Mutations in a nanobody against a SiaC family phosphoprotein from Bacteroidota

Target, a SiaC family regulatory phosphoprotein domain-containing protein from Bacteroidota: MNSIFLKGTSQYPDITLDKATGRFEFSGNSIPEDAKEFFSPLFEWLDEYIANPNQETVVYFKMSYYNTPSSKMFFHIFKKLELLKQKGNVVRVKWTYTEEDMDMRDAGHDFAENTTVPVELIVIPEED

Starting nanobody, numbered sequentially from its first residue: EVQLVESGGGLVQAGGSLRLSCVASGIITIGHLMAWYRQPPGNERDWVATIFVRVIQYADSVKGRFTVSRDNAKNTLYLQMNSLEPEDTATYYCWDNKRSIWGQGTLVTVSS

Predicted starting complex, target first:
Amino acid sequence: MNSIFLKGTSQYPDITLDKATGRFEFSGNSIPEDAKEFFSPLFEWLDEYIANPNQETVVYFKMSYYNTPSSKMFFHIFKKLELLKQKGNVVRVKWTYTEEDMDMRDAGHDFAENTTVPVELIVIPEED
Amino acid sequence: EVQLVESGGGLVQAGGSLRLSCVASGIITIGHLMAWYRQPPGNERDWVATIFVRVIQYADSVKGRFTVSRDNAKNTLYLQMNSLEPEDTATYYCWDNKRSIWGQGTLVTVSS
Repeated sequence: MNSIFLKGTSQYPDITLDKATGRFEFSGNSIPEDAKEFFSPLFEWLDEYIANPNQETVVYFKMSYYNTPSSKMFFHIFKKLELLKQKGNVVRVKWTYTEEDMDMRDAGHDFAENTTVPVELIVIPEED
Repeated sequence: EVQLVESGGGLVQAGGSLRLSCVASGIITIGHLMAWYRQPPGNERDWVATIFVRVIQYADSVKGRFTVSRDNAKNTLYLQMNSLEPEDTATYYCWDNKRSIWGQGTLVTVSS
């Protein structure tokens, strides 16, 4: 399966989905005009991956900002990762937030409480 | 089996414009990550632009001069090339990432 490398914009996230290197990352901003339209092809990619996955899957979320429709899409991603974990694969999520971004920290806790996938919250220093 | 066929290449003077088309023989949706690449004579194939859903990205060397668009009803990807320079001389290829297929290419020659 081919990798997805997408450099984002002010409205769309940076995306890396690469089975060969084991890099799975969402970062930047997510405020798409139609979140379902944007994420549905990524869900299809993940479904194909889950059918023949790596032994270990670590997914990084390094978001600066996202809207409510995007958070619903992230929840859908977490549900897919739960399926992968149920199949016996090692799966975890690393959720990054900047030190000053308490809303992003709280969002990470909320996702962690609503999934069986281990979520590690990672604080990074604010950069100017 | 789905094929991609590029067209619109040719000889153009520096400063001129060309519009390339890439027609797929099967359905392409916005969920297909599509790209334009180019291969200058005697060189490797270089990335030019990518379109995925509503996100479009360009190589720095073409930014501001080239525009990608698509018409899903016609299963066609476009590359509008303006302010062409001799270094834009290359065979231009269309790529469908979902299907892992290349077109056969269309030659663009920019004379000084």

Every structure and every binding outcome described here was computed by a model, and none was measured in the laboratory.

The first variant carried V53T. V53 sits in CDR2 of the nanobody, where its side chain lay against E37 and F38 of the target. It seems that V53T, when placed in the starting design, is strongly unfavorable to predicted binding. The model no longer settled on a reliable placement for the complex, so no contacts can be described for T53. The two side chains are close in size, so the likely problem is the polar hydroxyl that threonine brings to a spot where valine offered only nonpolar surface. The starting design stayed in place.

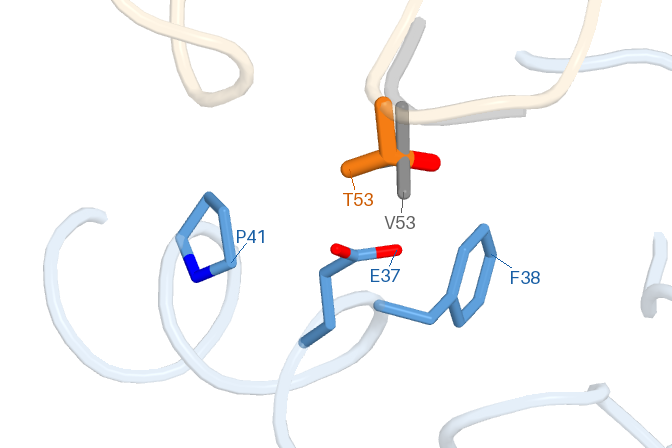
V53T in close-up, with the old side chain in gray, the new one in orange and the target's E37, F38 and P41 in blue. The close-ups each come from a single predicted structure, whose polar contacts are dashed; only those that persist from model to model count as bonds in the text.

The next variant carried N97Q, in CDR3. N97 packed against the target's N2 and gave it a hydrogen bond from its own backbone, while its side chain hydrogen-bonded to the backbone of the target's S3. Following N97Q, the modeled complex showed impaired binding, a plain loss. Q97 kept the bond to the backbone of S3 but now lay against I4, and its contacts with N2 were gone. The backbone of K98 picked up a hydrogen bond to N2, and V55 shifted its packing from L6 to F38. Glutamine carries the same amide on a longer side chain, and that extra length probably disturbed the fit around N2. The starting design was kept.

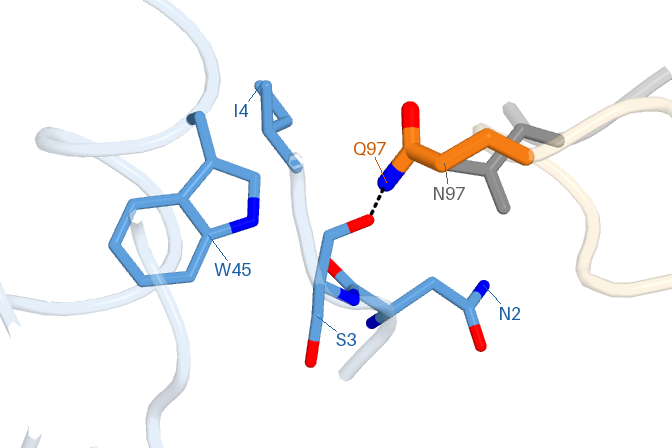
N97Q in close-up, with the target's N2, S3, I4 and W45.

Two mutations came together in the next variant, I30F in CDR1 and R54H in CDR2. Both old residues met the same target residue: I30 packed on E37, and R54 formed a salt bridge with it. The I30F and R54H changes together hurt predicted binding badly. No trustworthy placement emerged, so the new contacts are unknown. Histidine is a weaker and less reliable positive charge than arginine, which may have cost the pairing with E37, but the share of each mutation cannot be separated. Neither was carried forward.

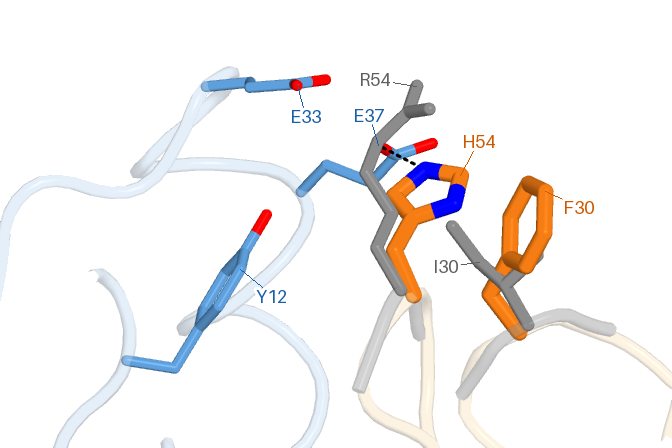
R54H and I30F in close-up, with the target's Y12, E33 and E37.

S100R followed, near the end of CDR3. S100 had hydrogen-bonded to the target's N2. The S100R variant of the binder lost a great deal of predicted affinity. Here too the model gave no dependable position for the complex. Arginine is far larger than serine and carries a charge, so it was probably too bulky for a place where a small polar side chain had fitted. Serine stayed at 100.

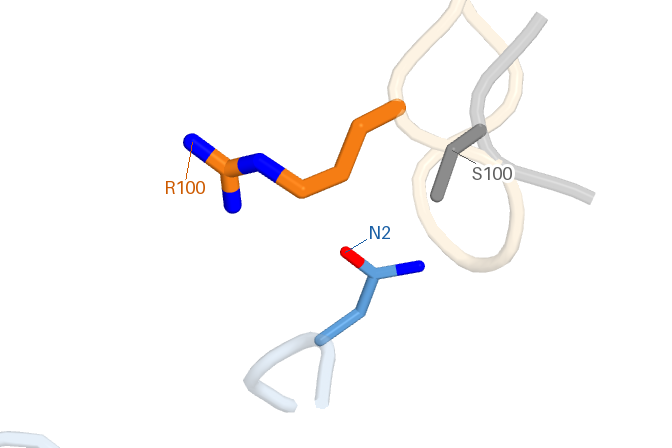
S100R in close-up, with the target's N2.

The next variant carried G31D, in CDR1. G31 had only slight contact with the target's P41. What was modeled in this case was G31D, and it appeared to impair binding to the target severely. The prediction did not converge on a usable complex, leaving D31 without contacts to report. Glycine has no side chain, so any replacement adds bulk at this point, and that may be what the interface could not absorb. The best design so far was still the starting one.

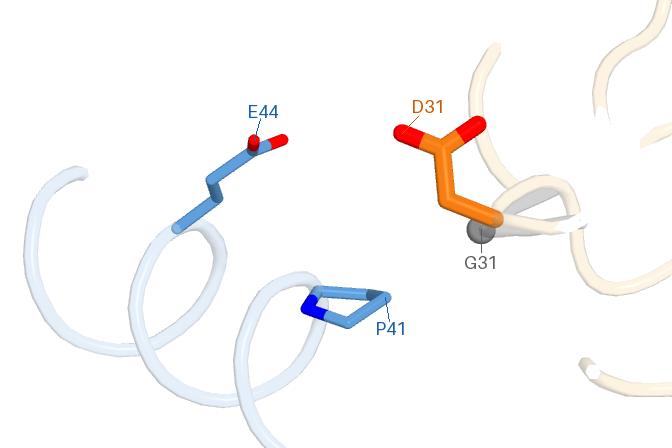
G31D in close-up, with the target's P41 and E44.

F52L and N97S were then tried together. F52, in CDR2, packed against four target residues, L6, F38, P41 and L42. N97 held N2 through packing and a backbone hydrogen bond, and reached the backbone of S3 with its side chain. It seems that F52L with N97S, when placed in the best design so far, is highly unfavorable to predicted binding. The placement could not be trusted, so neither new residue can be assigned contacts. Leucine is smaller than phenylalanine and lacks its aromatic ring, and serine is shorter than asparagine. Either loss could have mattered, and this variant does not say which did. Both mutations were dropped.

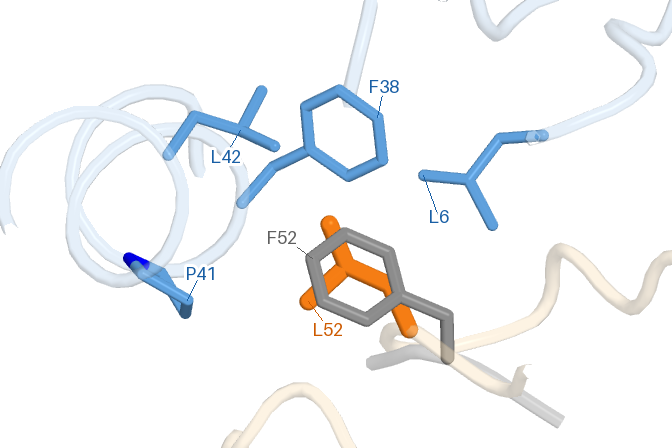
F52L in close-up, with the target's L6, F38, P41 and L42.

The next variant carried Q57N, at the end of CDR2. Q57 packed against the target's K7, and its side chain hydrogen-bonded to the backbone of that residue. Following Q57N, the modeled binder–target complex showed improved binding, a clear gain. N57 made the same two contacts with K7 that Q57 had made, so the contacts themselves do not account for the result. One possibility is that the shorter side chain keeps the amide while fitting more closely. Q57N was carried forward, and the design containing it became the new reference.

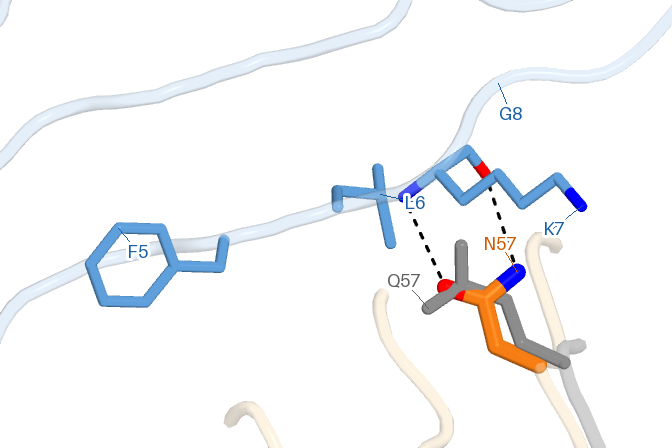
Q57N in close-up, with the target's F5, L6, K7 and G8.

I56L and K98N were introduced together into that design. I56, in CDR2, had no steady contact with the target, while K98, in CDR3, formed a salt bridge with the target's E44. The I56L and K98N changes together helped predicted binding, again by a clear margin. L56 still had no steady contact, and N98 had none either, so the design improved in the model despite giving up a salt bridge. The contacts do not explain this, and the gain belongs to the pair, not to either mutation alone. Both were carried forward along with Q57N.

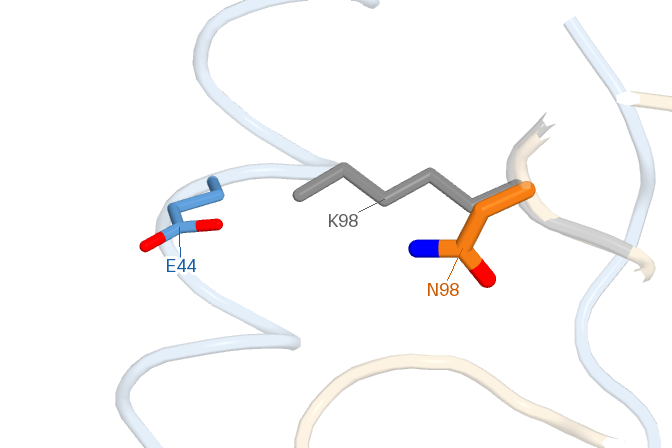
K98N in close-up, with the target's E44.

G31M came next, returning to the CDR1 glycine that lay beside the target's P41. The G31M variant of the binder lost much of its predicted affinity. M31 found no steady partner on the target. Its neighbor H32 came to pack on P41, while I30 lost its packing on E37. The long methionine side chain seems to have disturbed the residues around it without earning any contact of its own. Glycine remained at 31.

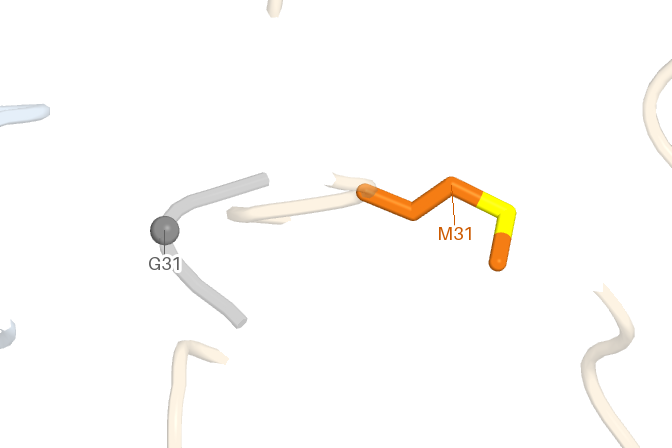
G31M in close-up, with the old binder laid onto the new pose and no target residue close enough to be drawn.

The following variant combined G31R with S100Q. G31 was the glycine near P41, and S100 hydrogen-bonded to N2. What was modeled in this case was the pair, and it appeared to impair binding to the target heavily. R31 did make new contacts, packing on P41 and forming a salt bridge with E44. Q100 packed on N2 but lost the hydrogen bond, and the backbone bond from N97 to N2 disappeared as well. Both new side chains are much larger than the old ones, and the added bulk may have outweighed the new salt bridge. Neither mutation was kept.

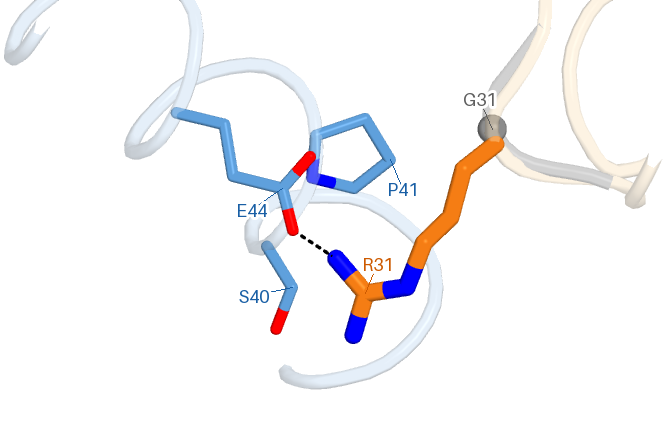
G31R in close-up, with the target's S40, P41 and E44.

R54T and S100T were paired next. R54 held its salt bridge with the target's E37, and S100 its hydrogen bond to N2. It seems that R54T with S100T, when placed in the best design so far, is strongly unfavorable to predicted binding. T54 hydrogen-bonded to Y12 instead, and T100 packed on N2 without the hydrogen bond. Threonine has no charge to offer E37, which is a likely part of the loss, though the change at 100 may have contributed. The best design was unchanged.

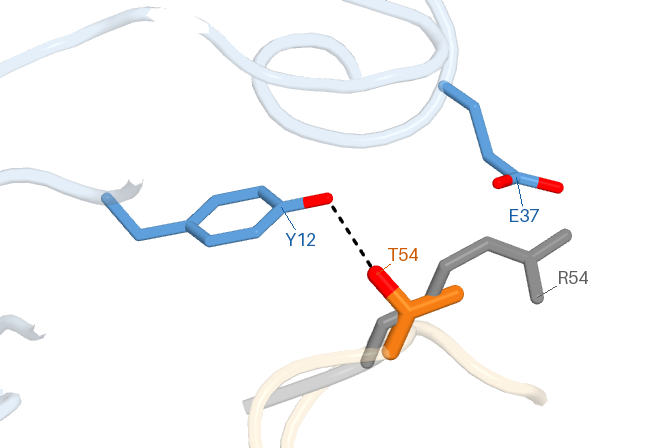
R54T in close-up, with the target's Y12 and E37.

V55I was tried alone. V55, in CDR2, packed in the current best design on the target's L6, Y12 and F38. Following V55I, the modeled complex showed essentially unchanged binding. I55 packed on the same three residues. The binder's K63, a framework residue, no longer sat close to the like-charged K7, but this brought no visible benefit. Valine and isoleucine are both nonpolar and differ little in size, which fits the neutral result. With nothing gained, V55 was retained.

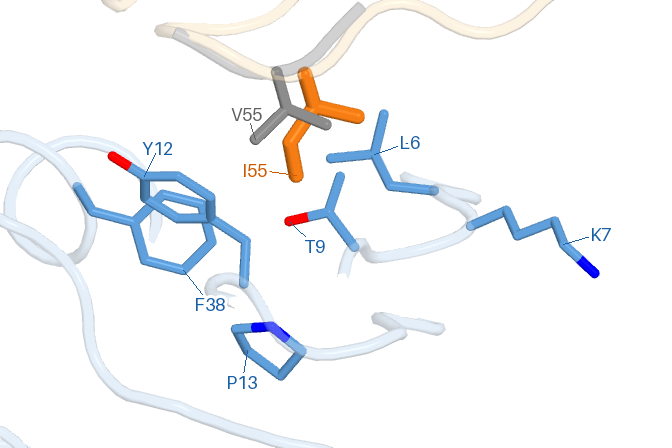
V55I in close-up, with the target's L6, K7, T9, Y12, P13 and F38.

N57Q and N98K were then made together, restoring the starting residues at both positions. N57 packed on K7 and hydrogen-bonded to its backbone, while N98 had no steady contact. The N57Q and N98K changes together hurt predicted binding badly. Q57 made the same contacts as N57, K98 regained its salt bridge with E44, R54 added packing on E37, and K63 moved away from K7. On paper these contacts look as good or better, so they do not explain the loss. The result does agree with the earlier gain from Q57N. Asparagine was kept at both positions.

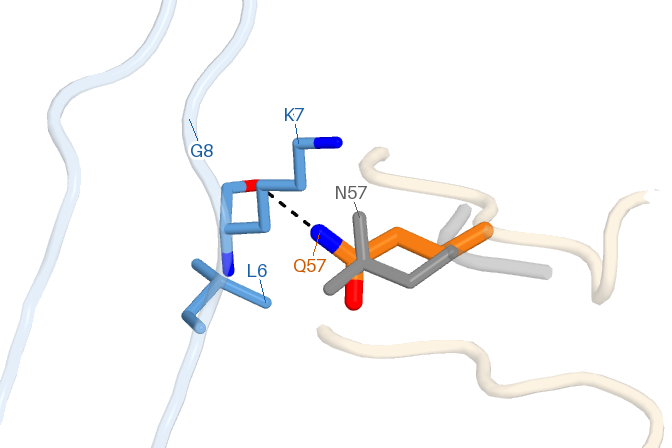
N57Q in close-up, with the target's L6, K7 and G8.

N57Y tested the same CDR2 position, where N57 packed on K7 and bonded to its backbone. The N57Y variant of the binder lost a large part of its predicted affinity. Y57 packed on L6 and K7 but no longer made the hydrogen bond. R54 gained packing on E37, while V55 lost its contact with L6. The bulky aromatic ring probably displaced V55 from L6 and gave up the amide's polar contact. N57 stayed.

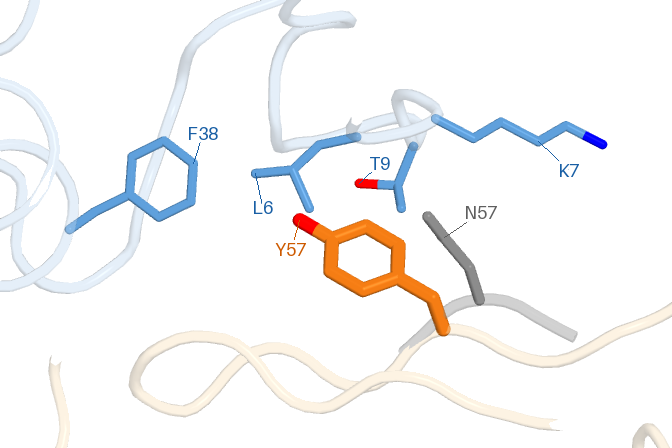
N57Y in close-up, with the target's L6, K7, T9 and F38.

R54Y and N57T were combined next. R54 made the salt bridge with E37, and N57 the packing and hydrogen bond at K7. What was modeled in this case was R54Y with N57T, and it appeared to impair binding to the target severely. Y54 packed on Y12, D34 and E37 and hydrogen-bonded to the backbone of D34. T57 only packed on K7. Elsewhere, W47 reached K7, V53 reached P41, and the backbone of N98 bonded to N2, but V55 lost L6. Despite so many new contacts, the variant had lost both arginine's charge opposite E37 and the amide at 57, and either may lie behind the result. Both mutations were discarded.

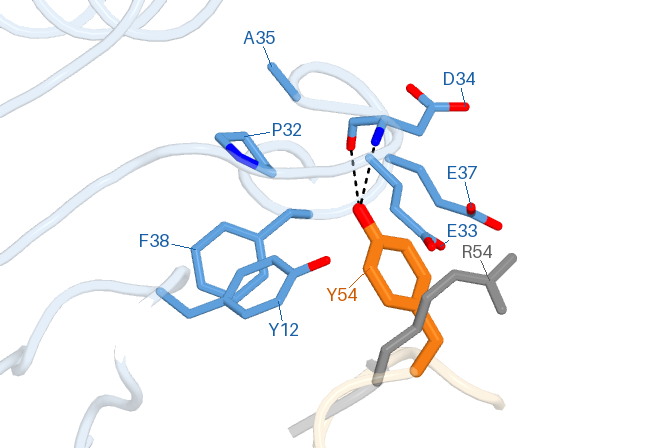
R54Y in close-up, with the target's Y12, P32, E33, D34, A35, E37 and F38.

G31L put another side chain at the CDR1 glycine beside P41. It seems that G31L, when placed in the best design so far, is very unfavorable to predicted binding. The model offered no placement worth interpreting, so L31 has no contacts to discuss. As with the other replacements here, added bulk is the simplest explanation. Glycine was kept.

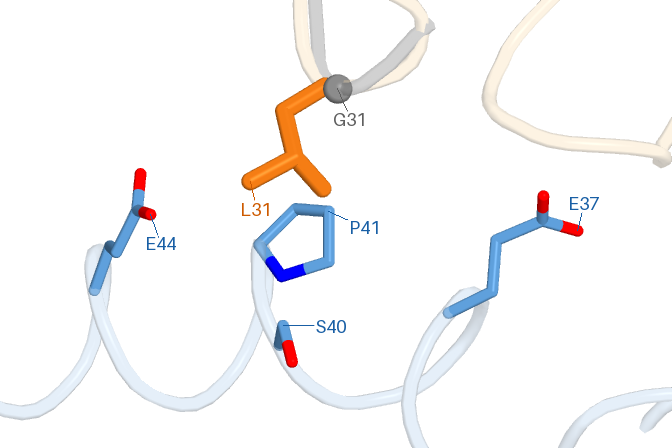
G31L in close-up, laid onto the earlier design's pose, with the target's E37, S40, P41 and E44.

G31Y and V55I were then made together. G31 lay near P41, and V55 packed on L6, Y12 and F38. Following G31Y and V55I, the modeled complex showed greatly impaired binding. The nanobody shifted on the target. Y31 packed on D34 and E37, and I55 kept Y12 and F38 but not L6. L33 gained L6 and P41, and Y37 gained N2, while I30 and V53 lost E37 and F52 lost L42. Since V55I alone had been neutral, the large tyrosine at 31 is the likelier cause. Neither mutation was taken up.

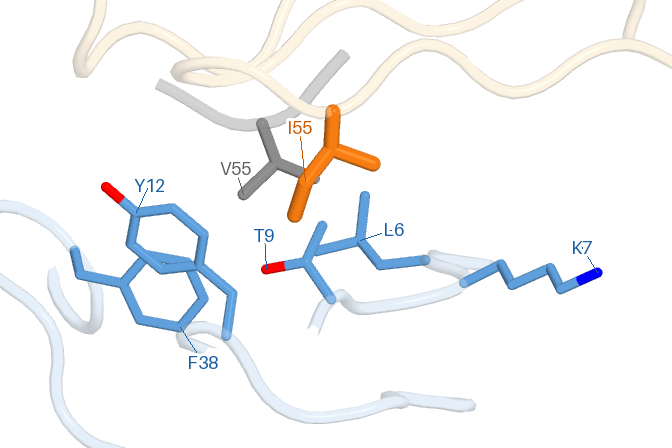
V55I in close-up, with the target's L6, K7, T9, Y12 and F38.

V53A and S100D were made together. V53 packed on E37 and F38, and S100 hydrogen-bonded to N2. The V53A and S100D changes together hurt predicted binding badly. A53 kept only a faint contact with F38, while D100 still hydrogen-bonded to N2 and R54 added a salt bridge with E33. The smaller alanine gave up nonpolar surface, a likely contributor, although the new negative charge at 100 cannot be cleared. Both were left out.

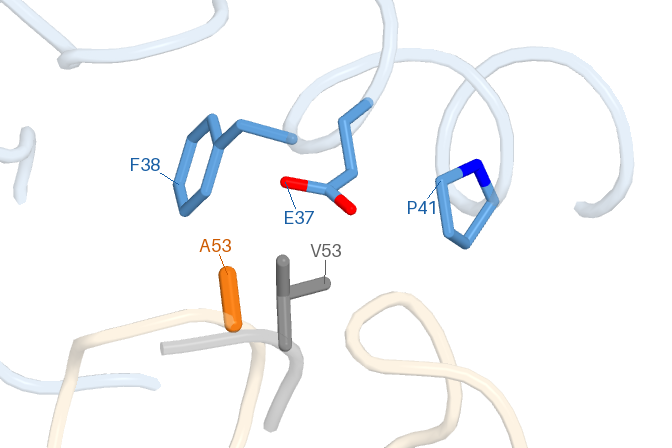
V53A in close-up, with the target's E37, F38 and P41.

That was the last variant. The overall best design was therefore the starting nanobody with Q57N, I56L and K98N, and it was predicted to bind far better than the start.

Final design: EVQLVESGGGLVQAGGSLRLSCVASGIITIGHLMAWYRQPPGNERDWVATIFVRVLNYADSVKGRFTVSRDNAKNTLYLQMNSLEPEDTATYYCWDNNRSIWGQGTLVTVSS

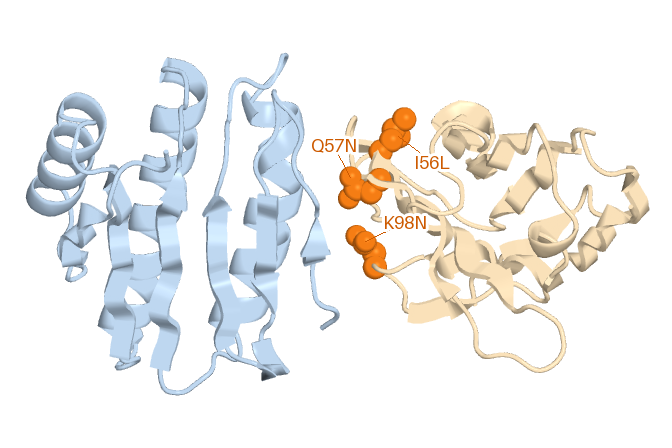
The whole final complex, with the target in pale blue, the binder in pale orange and the side chains that differ from the start as orange spheres.

For this target, the predictions favor a binder whose CDR2 carries most of the interface. Position 57 did best with asparagine, a short amide that packs on K7 and bonds to its backbone. Glutamine was predicted weaker despite equal contacts, and tyrosine much weaker. Position 53 wants valine against E37 and F38, since even threonine was costly. Position 55 accepts valine or isoleucine against L6, Y12 and F38. At 52, a large aromatic side chain suits the nonpolar patch of L6, F38, P41 and L42, and at 54 arginine suits the acidic E37. Replacements at these last two were tried only alongside other mutations, so that advice is less certain.

In CDR1, position 31 should stay glycine. Aspartate, methionine and leucine each failed badly alone in the model, as did arginine and tyrosine in pairs. I30 packs on E37 and is best left alone, though it was changed only once, in a pair. In CDR3, asparagine at 97 suits N2 and S3, and a small serine at 100 suits N2. At 98, the salt bridge to E44 seems dispensable, but K98N was only ever judged with other changes.

The broader caution is that new contacts did not guarantee a better prediction. Bulk at 31, 57 or 100 is best avoided, even when it brings a new salt bridge or more packing.